The target was the structural cement protein Gp24 from Oceaniglobus.

Target sequence: MAVQSTYAETMPVALNGMIANTEPNVLISREVQTAAIGFGKVVKQGTADKQVQAATAANDVVRGITVRDQSATGDEFAVADSALVMTKGVIWVTAFDTVVAGAPVYMRVAGGAGKFTDTTTDNLAIPGAIFETSGAADELVAIRLG

Starting antibody Fv, with heavy (HC) and light (LC) chains each numbered sequentially: VH: QVQLQESGPGLVAPSQSLSITCTVSGFSLSQYDVNWVRQPPGKGLEWLGMIAAKGDTFYNSALKSRLSISKDNSKSQVFLKMNSLHTDDTARYYCARDTVDGGFYWGQGTTVTVSS VL: DIVLTQSPASLSASVGETVTITCRASGNIDGYLAWYQQKQGKSPQLLVYYASDLVDGVPSRFSGSGSGTQYSLKINSLQPDDFGSYYCQHDFTTPFTFGGGTKLEIK

A model of the two together, with the target as the first chain:
């Protein structure tokens, strides 16, 4: 998997969970609790102050989105490892369906779970987040957190 | 309260086209995805495709050249069409809606037999 | 496409035994895996979602586990009502493929 691929007169290859630009951002470190968490995934508060878990339910309390870490084995953060979590900034994530720049951001809870949409019903709201780019289903799109 | 009901032709000749209608109640097609799944007699489940709330369609790679999914939100109906039927397309066909728990609300299914 | 390889394809066991069914994904699915039970002539019924979360009303003798590409469903102390077919499915990315199924039969 390429972290970045540079082509003459083309955009670099984006990957799920990559920081999308050089604007200032806020990253926090949190211990992965219970189960491994992939990149570009919404996390919720864990049972201890410095822990997080993958968000899976519409009423979970969002802590941020996991940032891709090139040093992590298996394209995920293992249980008990420190995960990088973005709380503010712009990050590449995978759209579930067609999304429009400027729309509020939700995470799918079921059927394409963990992917992002601007459809509200039974999905997990990402507070204050907006889509920075538009995109079609399964395309990478940028979202602005915080 | 959530209900999905499949309605299809029952018996269809090979090389013809299959049309199945899924009529839904208790939810809006503008807000929920609908999936299609089939199960040949005595065999496993096969995901066929999906139409998302916003109208995006997704298809099983092996079947996509023969499948078309569409819907009419105002009639609460989702349509599955499959061209160039083979006897191997004999199956029970289900429509299903996603649940908040990560699975599906299933219709009862409709059996389609492809035979001359 | 992500292929789910489910094993065993069939399994004979007695009431009271503990059995484990496995589901291996051809690529990482980040825990987005569900388990279904299907009785003869019925629609599939969801047992487990997100690898390990039980649906309300499912007996606690069922448990799911796994991450990445490796997942399992364990049934402790089999009851007569547990015999039937079991399927895994991922909902990580389309196509939302199913495993080949496991037929659990009375010995």

All structures and binding outcomes described here were computed, not measured.

## Design 1

HC Tyr32His and LC Tyr32Asn together gave a much higher predicted affinity than the starting Fv. In CDR-H1, tyrosine had rested against target Thr121 and Asp122 and hydrogen-bonded to the latter, whereas histidine only grazed them. In CDR-L1, contact with target Ala113 and Gly114 shrank to a slight touch on Ala113. Neighbouring contacts also disappeared, including that of HC Asp33 with target Phe96, so the contacts did not explain the gain. This design became the template.

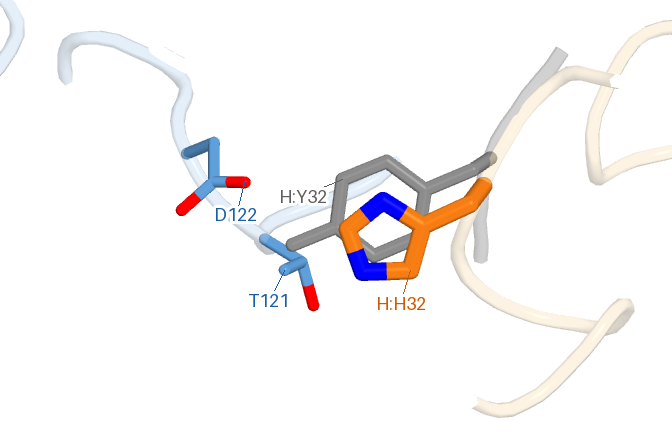
HC Tyr32His beside target Thr121 and Asp122, with the old side chain in gray, the new one in orange and target residues in blue. In every panel, a dashed line is a polar contact in that particular model; a bond that most other predictions lack is treated as absent in the text.

## Design 2

With HC Gln31Asp, HC Val100Glu, HC Asp101Tyr and LC Phe92Leu, predicted affinity was higher. HC Asp31 stayed against target Thr121 but lost glutamine's hydrogen bond, and HC Glu100 in CDR-H3 kept contact with target Asp122 despite their like charges. The other two positions remained peripheral, while HC Asp33 regained contact with target Phe96. No single edit could be credited, and all four entered the template.

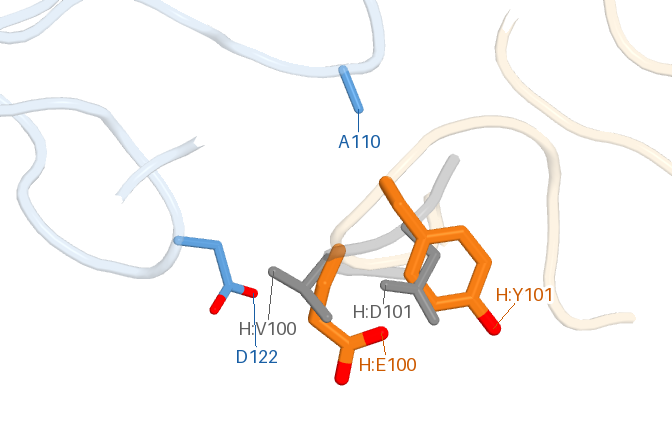
HC Val100Glu and HC Asp101Tyr with target Ala110 and Asp122.

## Design 3

Combining HC His32Tyr with LC Asn32Asp lowered predicted affinity. The tyrosine recovered its contacts with target Thr121 and Asp122, hydrogen bond included, while LC Asp32 brushed target Ala113 as asparagine had. Either the bulky ring or the unpaired charge may have been costly. The template was retained.

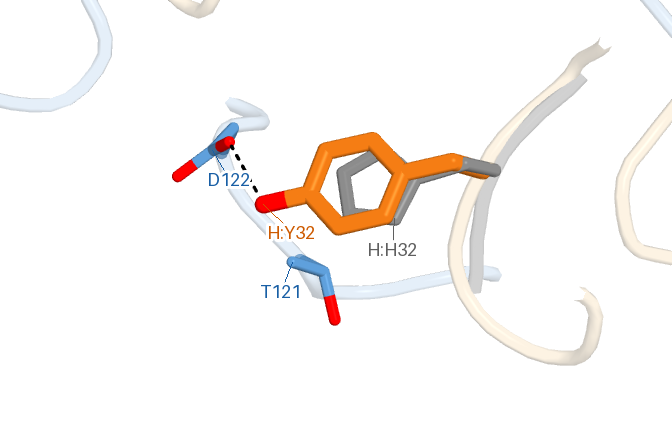
HC His32Tyr with target Thr121 and Asp122.

## Design 4

LC Leu92Ile and LC Phe96Leu, both in CDR-L3, resulted in lower predicted affinity. LC residue 92 stayed marginal, but LC Leu96 only skimmed target Gly111, against which phenylalanine had lain. A flat ring may cover the exposed backbone of a glycine better than a branched side chain. LC Asp91 gained a backbone hydrogen bond to target Ala113, but neither edit was kept.

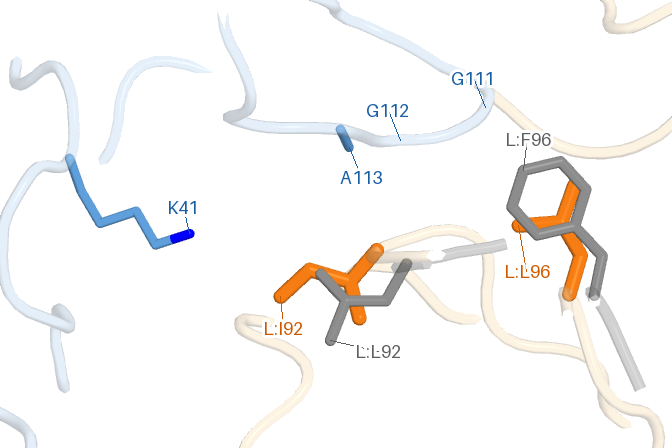
LC Leu92Ile and LC Phe96Leu with target Lys41, Gly111, Gly112 and Ala113.

## Design 5

Predicted affinity was much lower with HC Lys54Gln and LC Thr93Asn. The CDR-H2 lysine had formed a salt bridge with target Asp118 and a hydrogen bond to the backbone of target Thr98. Glutamine replaced these with neutral hydrogen bonds to target Asp118 and Thr119. In CDR-L3, asparagine lost threonine's hydrogen bond to target Lys115. The missing charge pair was a plausible cause, though either edit could have contributed, and both were discarded.

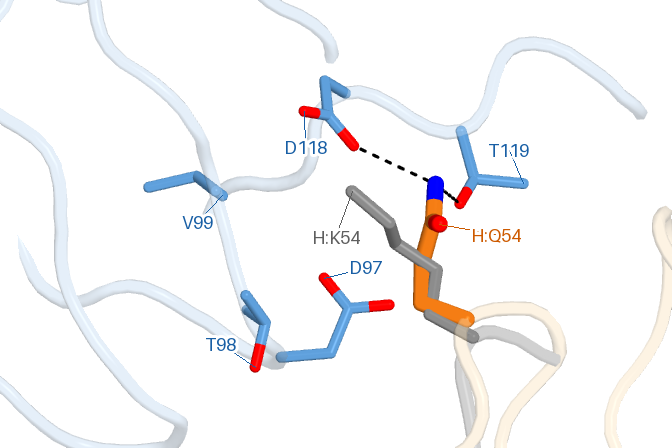
HC Lys54Gln with target Asp97, Thr98, Asp118 and Thr119.

## Design 6

HC Asp31Asn, HC Asp33Trp, HC Asp56Leu and HC Gly102Leu gave a much lower predicted affinity. The complex could not be modelled reliably, leaving the new contacts unknown. In the template, HC Asp33 paired with target Arg108, and HC Asp56 in CDR-H2 hydrogen-bonded to the side chain and backbone of target Thr98. Large hydrophobic residues probably could not fill these polar roles. The template stood.

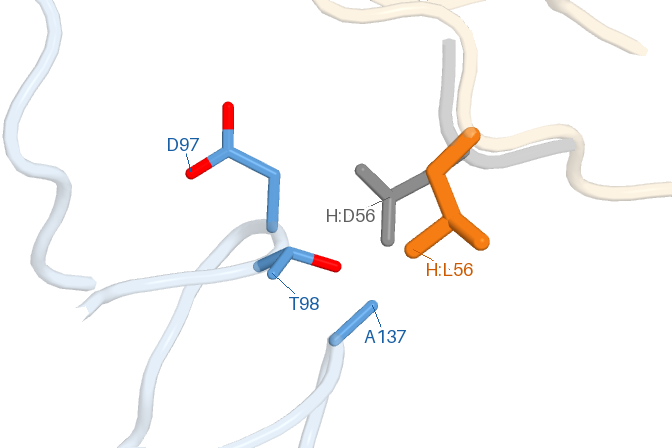
HC Asp56Leu laid onto the template's pose, with target Asp97, Thr98 and Ala137.

## Design 7

The combination of HC His32Ser, HC Arg97Asn, LC Asp91Lys and LC Leu92Ala had a much lower predicted affinity. Both HC positions lost their faint target contacts, and HC Asp33 no longer met target Phe96. In CDR-L3, Lys91 kept the backbone hydrogen bond to target Gly112 but lost aspartate's bond to the backbone of target Gly111. A long, positive side chain may have suited this loop poorly, but its effect was not isolated. No edit was carried forward.

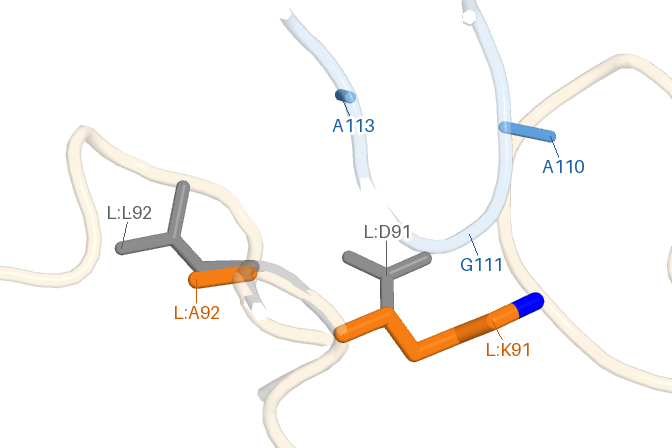
LC Asp91Lys and LC Leu92Ala with target Ala110, Gly111 and Ala113.

## Design 8

HC Asp56Pro and HC Phe58Ser, both in CDR-H2, left predicted affinity much lower. No dependable binding arrangement emerged. Proline lacks the polar side chain with which aspartate had engaged target Thr98, and it constrains the backbone. Serine was probably too small to replace the ring against target Ala137. The template was unchanged.

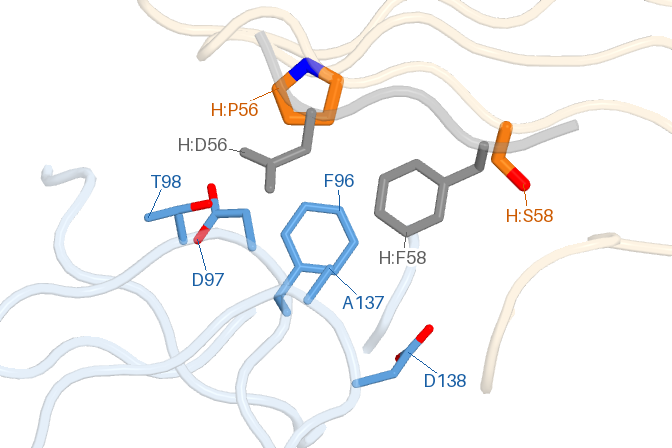
HC Asp56Pro and HC Phe58Ser with target Phe96, Asp97, Thr98 and Ala137.

## Design 9

HC Asp31Asn, LC Asn28Thr, LC Asn32Phe and LC Asp91His left predicted affinity about the same. LC residue 28 lost its hydrogen bond to target Glu76, while LC Phe32 settled against target Ala113. LC His91 hydrogen-bonded to the backbone of target Ala110 instead of Gly111, and its own backbone bonded to target Gly112 and Ala113. HC Asp98 also gained contacts with this loop. Gains and losses may have cancelled, and the edits were not adopted.

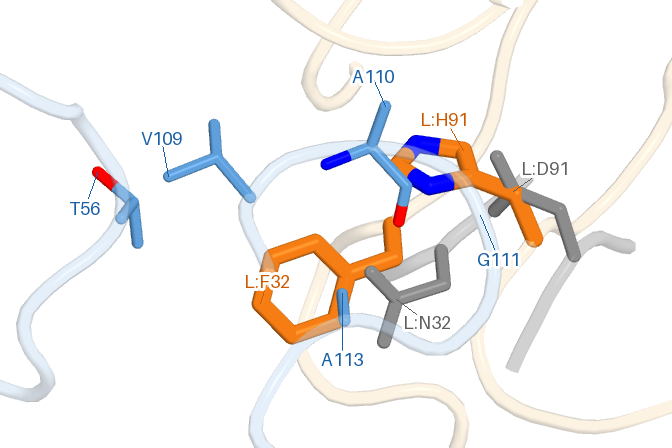
LC Asp91His and LC Asn32Phe with target Ala110, Gly111 and Ala113.

## Design 10

The single edit HC Asp98Asn, in CDR-H3, gave a higher predicted affinity. Aspartate had formed a salt bridge with target Arg108, whereas asparagine only lightly touched target Arg108 and Gly111, so the contacts alone did not explain the result. Because HC Asp33 also paired with that arginine, another carboxylate may have cost more to strip of water than it returned. This design became the template.

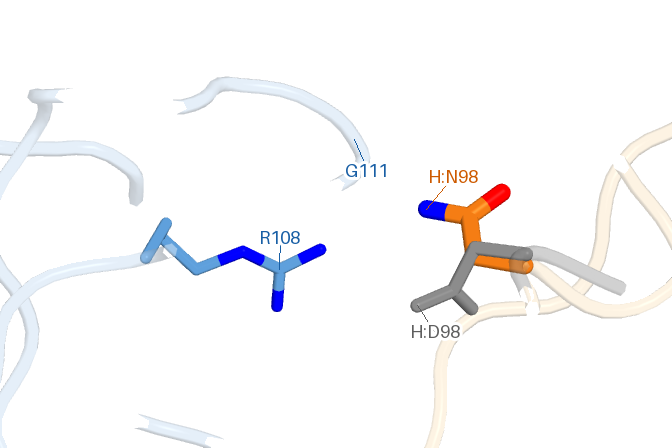
HC Asp98Asn with target Arg108 and Gly111.

## Design 11

Predicted affinity was lower with LC Asn32Tyr alone. Tyrosine made fuller contact with target Ala113, yet this site evidently favored asparagine. The direction agreed with design 1, although the contacts offered no reason, and the phenylalanine in design 9 left open whether bulk was the problem. Asparagine was kept.

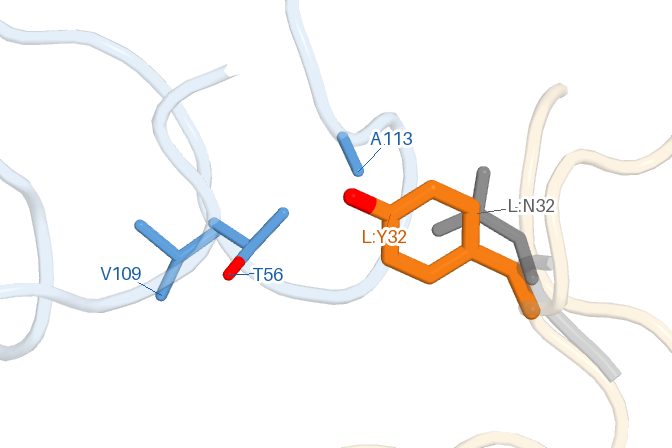
LC Asn32Tyr with target Thr56, Val109 and Ala113.

## Design 12

HC Asp31Gln, HC Lys54Phe, HC Phe58Tyr and LC Tyr50Phe produced a much lower predicted affinity. The binder's placement was too uncertain to assign contacts. Phenylalanine could supply neither lysine's salt bridge with target Asp118 nor its hydrogen bond to target Thr98. As in design 5, loss of HC Lys54 was a likely but unisolated cause. The template was retained.

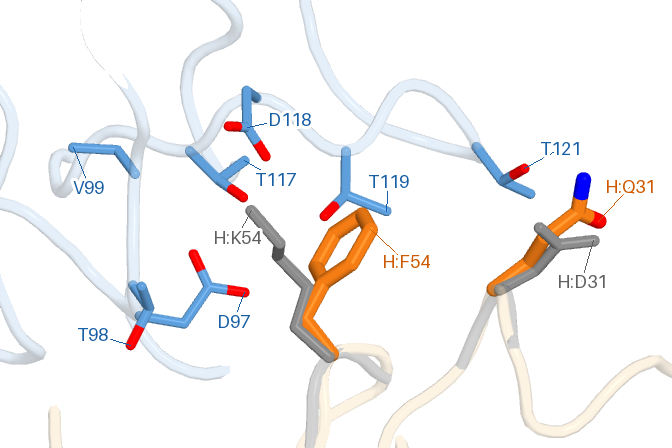
HC Lys54Phe and HC Asp31Gln laid onto the template's pose, with target Thr98, Asp118 and Thr121.

## Design 13

On its own, LC Tyr50Phe in CDR-L2 left predicted affinity essentially unchanged. Both rings lay against target Thr56, suggesting that the hydroxyl was dispensable and that the loss in design 12 came mainly from its HC edits. Tyrosine stayed in the template.

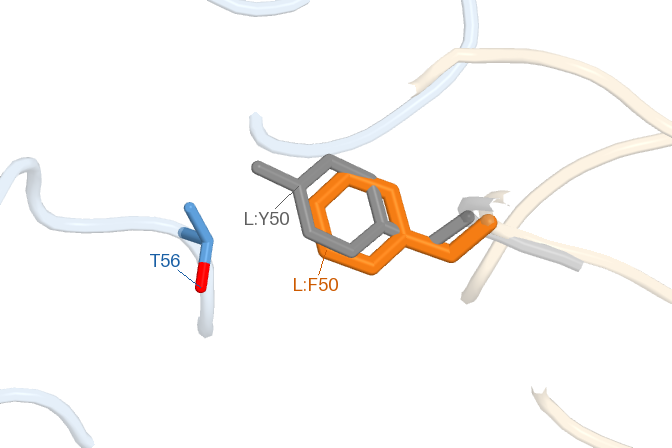
LC Tyr50Phe with target Thr56.

## Design 14

HC Glu100Lys and HC Tyr101Val made little difference to predicted affinity. Lysine removed the like-charge pairing with target Asp122 and kept the contact, but formed no salt bridge. Valine, like tyrosine, only grazed target Ala110. This part of CDR-H3 appeared tolerant of charge and size, and the template stood.

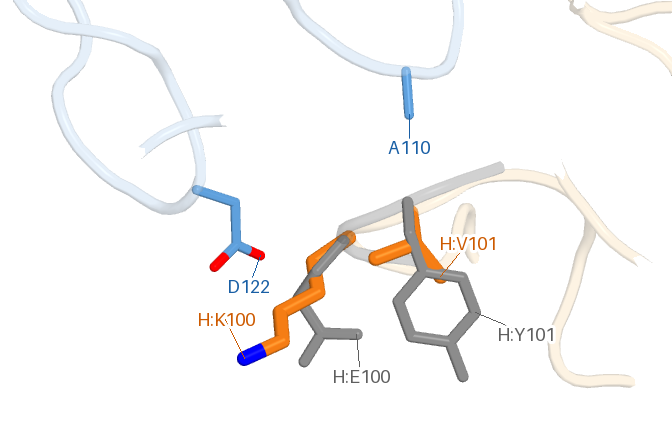
HC Glu100Lys and HC Tyr101Val with target Ala110 and Asp122.

## Design 15

With HC Asp33Ile, HC Phe58Leu, HC Thr99Tyr and LC Asp91Ser, predicted affinity was much lower. The complex again had no trustworthy model. The edits removed a carboxylate paired with target Arg108, the ring against target Ala137 and the aspartate bonded to target Gly111, and added bulk near target Ala110. Their effects could not be separated, and none was kept.

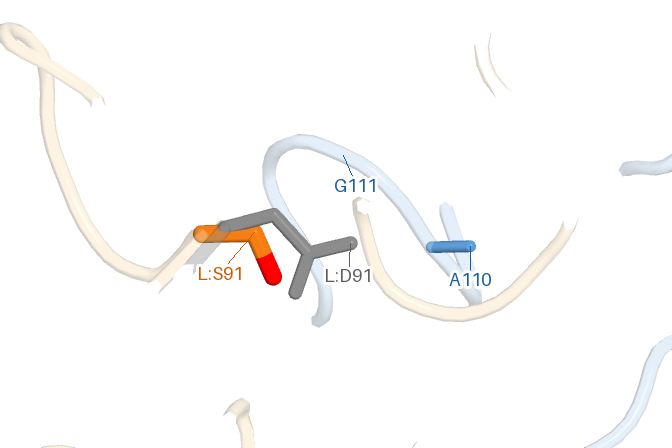
LC Asp91Ser laid onto the template's pose, with target Ala110 and Gly111.

## Final design and target preferences

Design 10 was the best overall, with a confidently modelled interface and much higher predicted affinity than the starting Fv. It carried HC Gln31Asp, Tyr32His, Asp98Asn, Val100Glu and Asp101Tyr, with LC Tyr32Asn and Phe92Leu.

Final sequence: VH: QVQLQESGPGLVAPSQSLSITCTVSGFSLSDHDVNWVRQPPGKGLEWLGMIAAKGDTFYNSALKSRLSISKDNSKSQVFLKMNSLHTDDTARYYCARNTEYGGFYWGQGTTVTVSS VL: DIVLTQSPASLSASVGETVTITCRASGNIDGNLAWYQQKQGKSPQLLVYYASDLVDGVPSRFSGSGSGTQYSLKINSLQPDDFGSYYCQHDLTTPFTFGGGTKLEIK

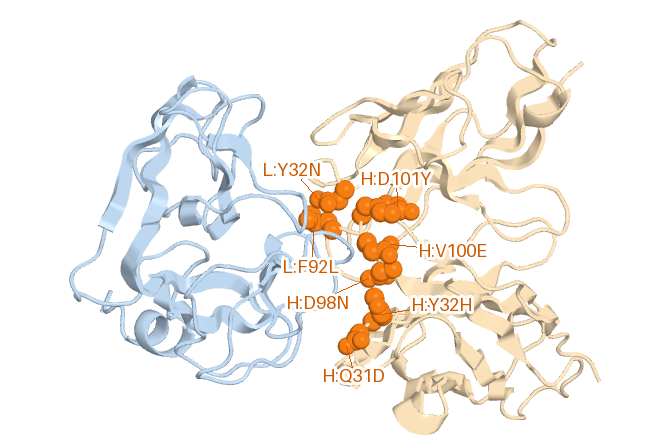
The final complex, with the target in pale blue, the binder in pale orange and side chains differing from the start as orange spheres.

The predictions favored an acid at HC 33 facing target Arg108, a positive side chain at HC 54 facing target Asp118, and a small hydrogen-bond acceptor at HC 56 beside target Thr98. HC Phe58 against target Ala137 and HC Met50, never edited, against target Phe96 supplied nonpolar contact. On the LC, they favored a residue at 91 able to hydrogen-bond to the backbone around target Gly111, a ring at 96 against that glycine, and threonine at 93 for target Lys115. These preferences were inferred from contacts and combined edits.

Single edits showed more directly that the predictions preferred asparagine to aspartate at HC 98 and to tyrosine at LC 32, while either tyrosine or phenylalanine served at LC 50. HC 100 and 101 appeared permissive. The predictions argued against hydrophobic replacements at HC 33, 54 and 56, and against assuming that an extra salt bridge or a larger contact would strengthen binding.